A glutamate juts from a surface loop of an acetyltransferase from Bacteroidales, and in the starting model an arginine and a lysine from a nanobody both reach for it. That enzyme is our target, and the nanobody is the binder we follow. Every structure and outcome here is computed, with binding judged from predicted complexes rather than measured.

Target sequence: MSYRYLALNNRYKKTKNQIGTNTTIVNSEIGLSVFISSGCSIVNTVIQNHSYLNRGTTINYASIGAYCSIGSDVLIGVRKHPTDMISTHPAFYANNKAFETYADRMYCDELPNIEIGNDVWIGSKSTVLGNIRIGDGAVVAYGSVVTKDVPPYAIVGGVPARIIKYRFDKEIIDRLLEIKWWELSDDFFKKYFRLMHDPYEFIHFYLENQVLIEQFRQKADE

Starting nanobody: QVQLVESGGGLVQAGDSLRLSCAASGRTAGIYGMAWFRQAPGKEREFVAAIDTAFGTTYYADSVRGRFTISKDNAKNTVNLRMNSLKSEDTAIYYCAARNLPLAPGRFPESKFDYWGQGTQVTVSS

Backbone model:
């Protein structure tokens, strides 16, 4: 058995990740059971477990939580240009470009920073601008441009995106954010995935079985 | 290309407070997370606390939660660790670390951090 064959086989069995053709991943951290379709560009990004990206999606400088559903041709993270200088052209403020500039150092912060929570659904052809937080359970409707933070479990849409509604009433949202079901192991969902179909049934089961459920929880920081 | 310099270590009594600082220099624009680790004599280096440089989200090891506070001073490009109610088991070399990827909830093994300081000694006597 060659070292190369064993290493490839072990990596798939350990990660269960799938990466499509013509996809570029640069300086990024990919979790377990992640599916990244073809033609994607992932740069300086962290993607947590069970998230998937559909065809042609570009992500820069983002943290993406677990169980996210990200559509085709989504753009997450664009560089910023200063609009309060005389020119918006990097010739005058940047020294990190492929082309020559006048600047001897960086004079502004052009990098985006994006935090996308867990269980977020981003519809195809949407854009998420820089310095945005999208809360757990949020939904970005197809073709939206997100210019402001999105609260947990909010559904937003449009250009620019506006809150349309929330997925659940406040009591259910608060309980789901407390439970943080995305921290439960694969073994829990292999046995109990049908509970995920009804929030009242899931919350009831959780309240009745907390000791059991905590045995399935994956600990952060530990 | 990024240099981290810790300061503020020293000898203190159990129950005292101490403030560590970490100054970052060089190409810092791409630093999205900073953290403190520590290494007690004869032990592995362990995670203490981390902070997201953009949104200020903080993370703590269970052994220090409630006693230590990590914060960022953007004006001075520094990250601070305020350590209250110090115990003898807090005796260690404290290291500043930084990474060029966003932080996310989860584990913070030292392999996730790209840049390291030289460390500063903290000694807590009984």
């Amino acid at each position: 058995m060659s070292y190369r064959y064993l290493a490839l086989n072990n990596r798939y069995k350990k990660t269960k990740n799938q990466i499509g053709t013509n996809t570029t991943i640069v300086n990024s951290e990919i979790g377990l059971s992640v599916f990244i379709s073809s033609g994607c560009s992932i740069v300086n990004t962290v993607i947590q477990n069970h998230s998937y990206l559909n065809r042609g999606t570009t992500i820069n400088y983002a943290s993406i939580g677990a169980y996210c559903s990200i559509g085709s041709d989504v753009l997450i993270g664009v560089r910023k240009h200063p609009t309060d200088m005389i020119s918006t052209h990097p010739a005058f403020y940047a020294n990190n470009k492929a082309f020559e500039t006048y600047a001897d150092r960086m004079y502004c912060d052009e990098l985006p920073n994006i935090e996308i929570g867990n269980d977020v659904w981003i519809g195809s052809k949407s854009t998420v601008l820089g310095n945005i937080r999208i809360g757990d359970g949020a939904v970005v409707a197809y073709g939206s441009v997100v210019t402001k933070d999105v609260p947990p479990y909010a559904i937003v849409g449009g250009v620019p995106a506006r809150i349309i509604k929330y997925r659940f009433d406040k009591e259910i949202i608060d309980r789901l954010l407390e439970i943080k079901w995305w921290e439960l192991s694969d073994d829990f969902f292999k046995k109990y995935f049908r509970l995920m179909h009804d929030p009242y049934e899931f919350i009831h089961f959780y309240l009745e079985n907390q000791v059991l459920i905590e045995q399935f929880r994956q600990k952060a920081d530990e | 290309q990024v240099q981290l310099v810790e300061s503020g270590g020293g000898l203190v009594q159990a129950g005292d407070s101490l403030r560590l600082s970490c100054a970052a220099s060089g190409r810092t624009a791409g630093i999205y997370g900073m953290a403190w680790f520590r290494q007690a004599p004869g032990k592995e280096r362990e995670f203490v606390a981390a902070i997201d440089t953009a949104f200020g989200t903080t993370y703590y090891a269970d052994s220090v939660r409630g006693r230590f506070t990590i914060s960022k001073d953007n004006a001075k490009n520094t990250v601070n660790l305020r350590m209250n109610s110090l115990k003898s088991e807090d005796t260690a070399i404290y290291y500043c670390a930084a990474r060029n990827l966003p932080l996310a909830p989860g584990r913070f093994p030292e392999s996730k951090f790209d840049y390291w300081g030289q460390g500063t000694q903290v000694t807590v006597s009984s």

Numbering runs sequentially along each chain, with no antibody scheme. The glutamate is the target's E29, paired with the binder's R99 and K112 in CDR3. In CDR2, the binder's F55 lies against the target's N113, E115, N131 and R133, while Y32 in CDR1 touches the target's Y61, P112 and N113. Each candidate carries mutations in the binder and is compared with the reference, the best design so far.

Combining Y to L at position 32, G to M at 106 and R to H at 107 leaves predicted affinity about level. L32 gives up the tyrosine's hydrogen bond to the target's P112 backbone, and H107 loses the one to its E222 backbone, while M106 finds new contact with its E183. Gains and losses may cancel. The starting design remains the reference.

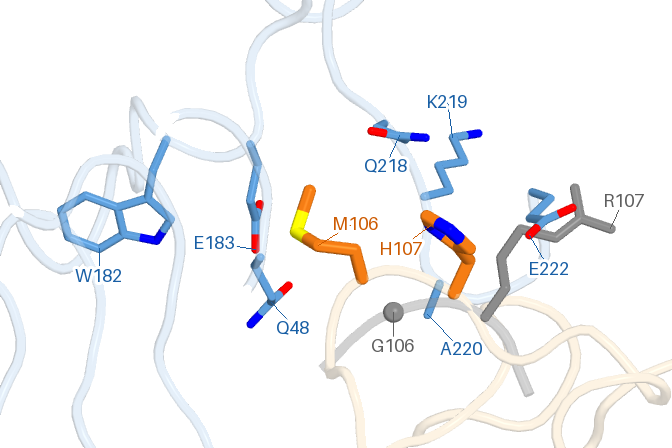
R to H at 107 and G to M at 106 near the target's E183, A220 and E222, with old side chains gray, new ones orange and target residues blue. The close-ups each come from a single predicted structure, whose polar contacts are dashed; the text goes by what most predictions agree on, which may be fewer bonds.

The effect of D to S at position 52, in CDR2, is predicted to be neutral. The aspartate only grazes the target's N113, whereas serine hydrogen-bonds to its E115. A hydroxyl is a natural partner for a carboxylate, but the new bond brings no clear advantage, and the mutation is set aside.

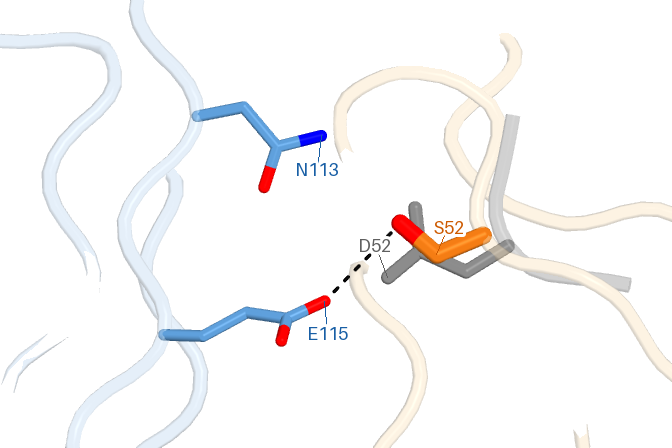
D to S at 52 beside the target's N113 and E115.

Following Y to I at position 59 and F to M at 108, the complex is expected to be less stable. Neither aromatic has a steady hold on the target, yet without them no reliable binding arrangement emerges. The contacts don't explain this, and both mutations are dropped.

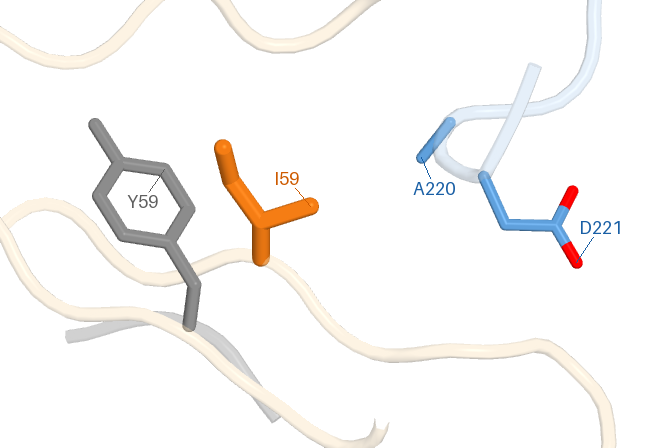
Y to I at 59, with the target's A220 and D221.

Changing R to M at position 99 brings a large loss in predicted affinity. Arginine forms a salt bridge with the target's E29. Methionine is long but uncharged, and the model can no longer place the nanobody with confidence. That charge pair probably anchors CDR3, so R99 stays.

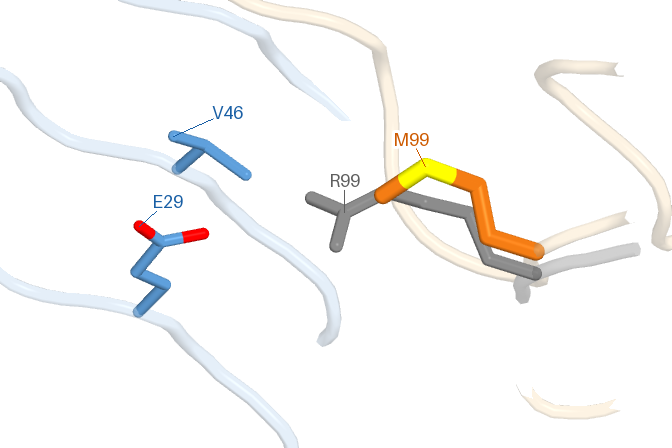
R to M at 99 near the target's E29 and V46.

The joint effect of P to R at position 105, F to L at 108 and P to S at 109 is predicted to be favorable. Where proline just brushed the target's Q48, R105 lies against the target's E183 and A220, forms a salt bridge with E183 and hydrogen-bonds to the Q218 backbone. Its own backbone bonds to Q48. L108 skims the target's A220, and S109 makes no lasting contact. The arginine's reach and charge are the likeliest explanation, though it is not tested alone. This candidate becomes the reference.

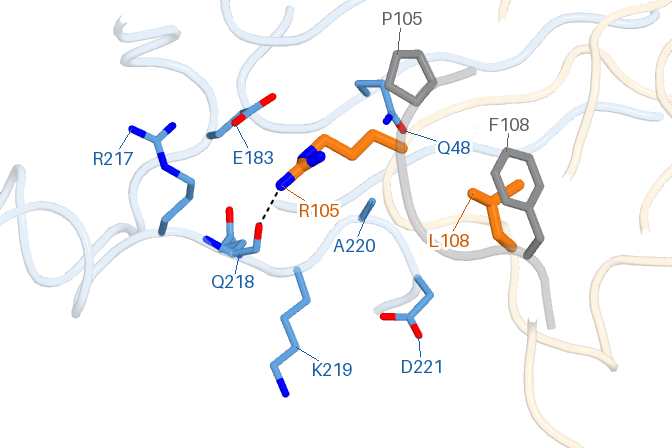
P to R at 105 and F to L at 108 among the target's Q48, E183, Q218 and A220.

With D to S at position 52 and R to T at 107, the modelled complex is more stable. In the reference, R107 now bridges to the target's E29 and hydrogen-bonds to its I30, I47 and Q48. Threonine keeps only a contact with the target's V46. Meanwhile, the binder's S52 and T57 both bond to the target's E115, G106 takes over the backbone bond to Q48 from R105, and L108 settles against A220. Since S52 was neutral in the earlier background, the gain may depend on its company. Both mutations are carried forward.

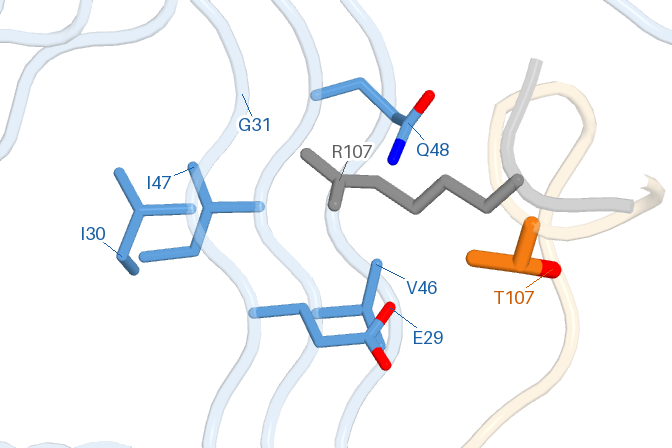
R to T at 107 near the target's E29, V46 and Q48.

The candidate with Y to G at position 32, L to V at 101 and R to H at 105 loses predicted affinity. Glycine abandons the target's Y61 and N113. Valine still touches its N27, but trades E29 and N44 for V46. Histidine, shorter than arginine and mostly neutral, stays against the target's E183 without a salt bridge. Any of these could be responsible, and none is kept.

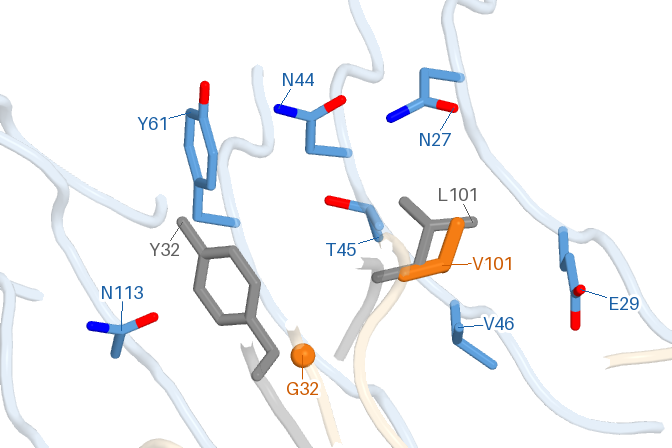
L to V at 101 and Y to G at 32, with the target's N27, E29, N44, Y61 and N113.

The effect of L to W at position 108 on computed binding is detrimental. Leucine rests on the target's A220, while tryptophan hydrogen-bonds to that residue's backbone and leans on D221. However, the binder's P102 and T107 lose the target's V46, and G106 loses Q48, although A104 and R105 pick up those partners. The big ring seems to shift the loop, and leucine stays.

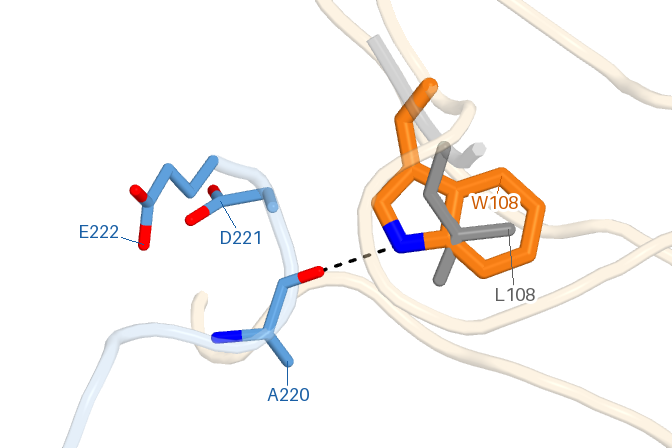
L to W at 108 beside the target's A220, D221 and E222.

After F to Y at position 55, A to S at 104 and K to E at 112, the complex is predicted to be far less stable. No trustworthy arrangement is found, so we can only reason from the old contacts. F55 fits among six target residues, perhaps with no room for a hydroxyl, and A104 touches the target's Q48. Position 112 turns from a salt bridge partner of the target's E29 into a like charge. The blame can't be divided, and all three are discarded.

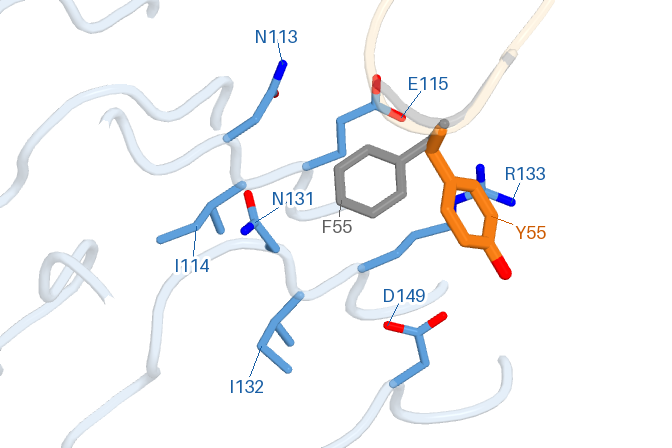
F to Y at 55 overlaid on the reference's pose, among the target's N113, E115, N131 and R133.

Swapping L to Q at position 101 gives roughly equal predicted affinity. Leucine lies against the target's N27, E29 and N44, and glutamine instead hydrogen-bonds to the side chain and backbone of N27. This polar patch appears to accept either kind of contact from a medium-sized residue. The reference is unchanged.

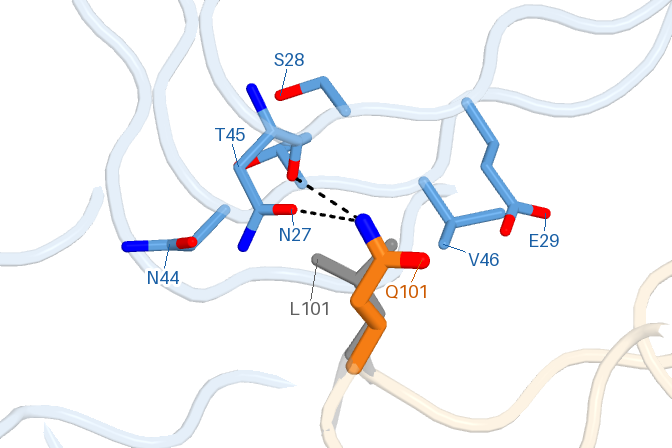
L to Q at 101 near the target's N27, E29 and N44.

Together, G to A at position 33, A to K at 54 and N to V at 100 have a favorable effect on modelled binding. Alanine at 54 touches only the target's N113. Lysine keeps that contact, forms a salt bridge with the target's D109, and both touches L111 and bonds to its backbone. Positions 33 and 100 have no steady target contact before or after, but might influence loop shape, so K54 can't claim sole credit. All three join the reference.

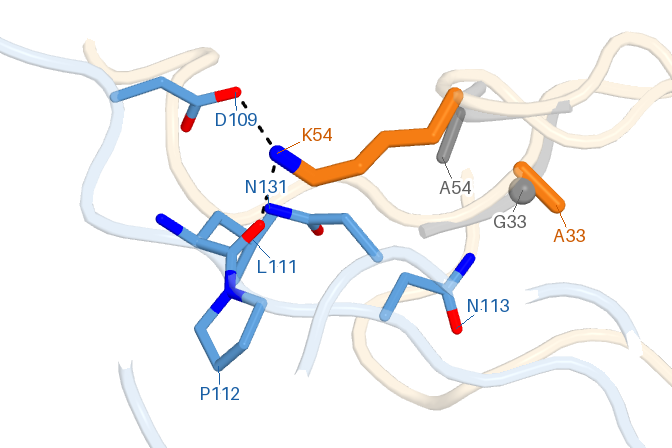
A to K at 54 and G to A at 33, with the target's D109, L111 and N113.

Following I to V at position 31, R to A at 99 and A to L at 104, the complex is expected to be much less stable. The model again fails to settle on a placement. I31 only grazes the target's L111, and leucine might crowd the spot where A104 meets its Q48. Losing the salt bridge to the target's E29 may be enough, given the earlier methionine result. The candidate is dropped.

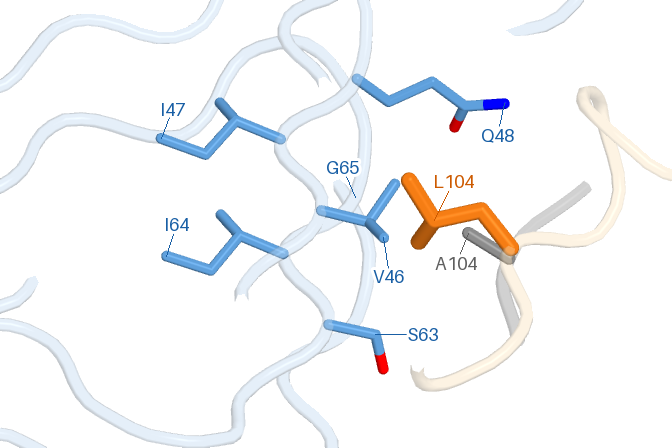
A to L at 104 near the target's V46, Q48 and S63.

Mutating T to W at position 53 produces a gain in predicted affinity. Neither residue makes steady contact with the target, so the contacts offer no explanation. Tryptophan might support the shape of CDR2, but that is a guess. This becomes the reference.

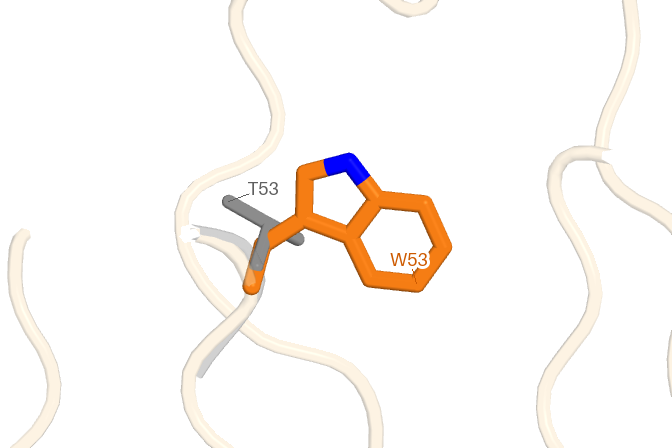
T to W at 53, with no target residue close enough to draw.

The predicted effect of F to W at position 55 is strongly detrimental. Tryptophan keeps most of phenylalanine's neighbors, but loses the target's I114 and the backbone hydrogen bond to its R133. The binder's S52 and L103 also lose their bonds to the target's E115 and S63. The larger ring probably can't seat as well, and F55 stays.

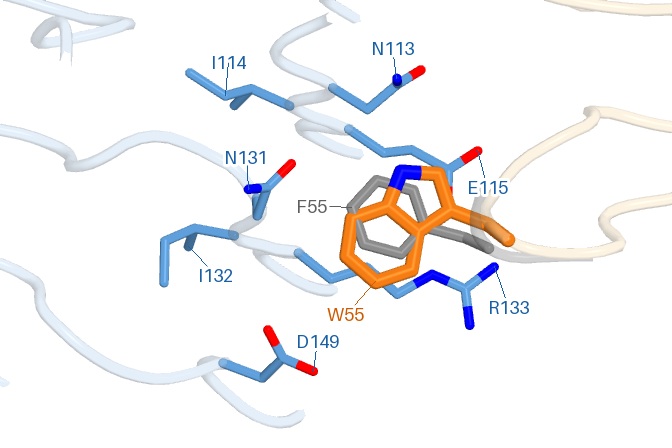
F to W at 55 among the target's N113, I114, E115 and R133.

With L to W at position 101, the computed complex is far less stable. Tryptophan still touches the target's N27 and N44, but not E29. That small contact change hardly accounts for so large a drop. Since glutamine is tolerated, bulk is a plausible cause, and leucine is retained.

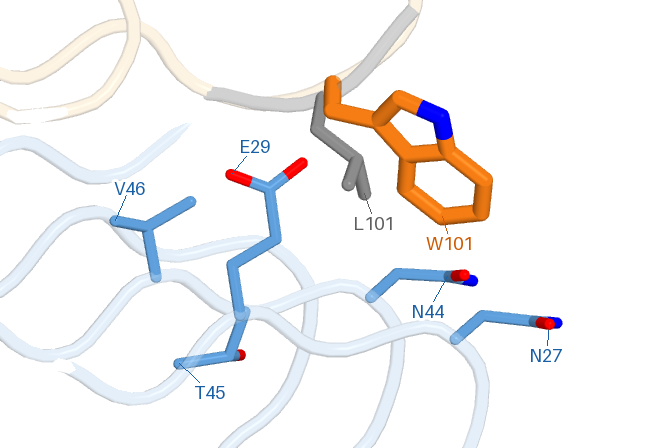
L to W at 101 beside the target's N27, E29 and N44.

The combination of F to W at position 55, R to A at 105 and L to D at 108 shows a large loss in predicted affinity. W55, already costly alone, loses the target's N113 and I114. A105 can't reach the target's E183, and D108 leaves its A220 to sit against D221, acid beside acid. None is carried forward.

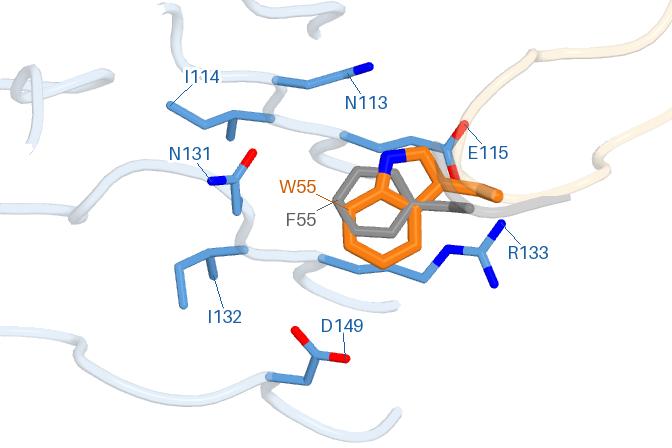
F to W at 55, with the target's E115, N131, I132 and R133.

The effect of S to K at position 52 with R to H at 105 is modelled as strongly detrimental. Lysine turns serine's hydrogen bond with the target's E115 into a salt bridge, but the binder's F55 slips off the target's I114 and I132. H105 loses the target's E183, Q218 and A220 and only brushes other residues. The new charge pair apparently can't make up for these losses, and the reference stands.

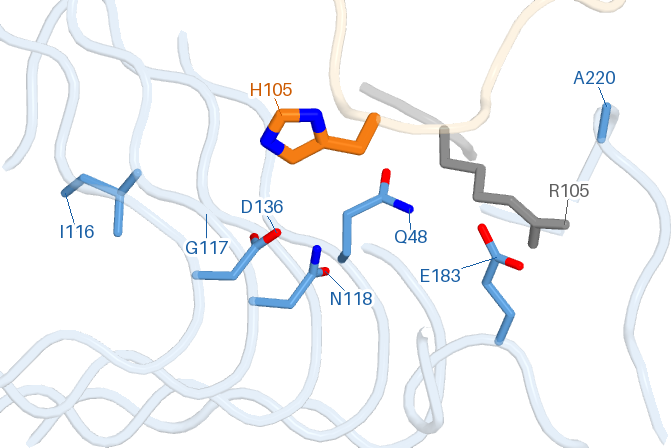
R to H at 105 near the target's Q48, E183 and A220.

The best design overall is the candidate that introduced W53. It also carries A33, S52, K54, V100, R105, T107, L108 and S109. Its interface is confidently modelled, and its predicted binding is far better than the starting design's.

Final nanobody: QVQLVESGGGLVQAGDSLRLSCAASGRTAGIYAMAWFRQAPGKEREFVAAISWKFGTTYYADSVRGRFTISKDNAKNTVNLRMNSLKSEDTAIYYCAARVLPLARGTLSESKFDYWGQGTQVTVSS

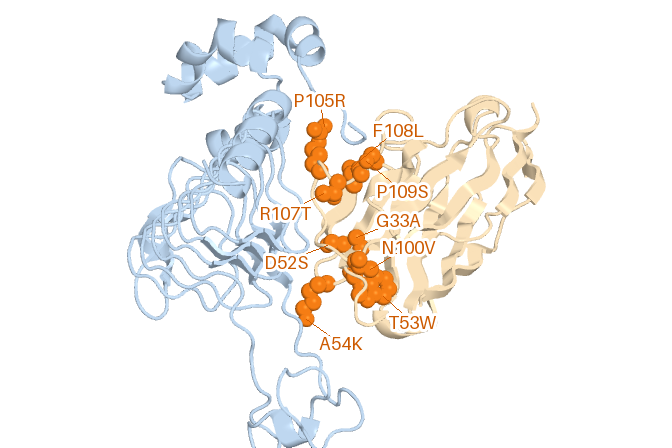
The final complex, with the target pale blue, the binder pale orange and side chains that differ from the start as orange spheres.

For this target, the predictions favor two arginines in the binder, R99 for the target's E29 and R105 for its E183. Every candidate that replaces either fares worse, though only position 99 is tested alone. They also favor phenylalanine at 55, nestled between the target's N113 to E115 and N131 to R133, with the hydroxyls of S52 and T57 bonding to E115.

Around these anchors, the models prefer a medium-sized side chain at 101 and leucine at 108 against the target's A220. The short stretch from the binder's P102 to T107 follows the target's V46, Q48 and S63, partly through backbone hydrogen bonds. W53 helps for unclear reasons. K54 belongs to a favorable set, but in the final model it touches the target's N113 and N131 without the D109 salt bridge.

The predictions argue against tryptophan at 55, 101 or 108, and probably against placing acids near the target's E29 or D221. A new hydrogen bond or salt bridge is not enough in these models when the surrounding contacts are lost.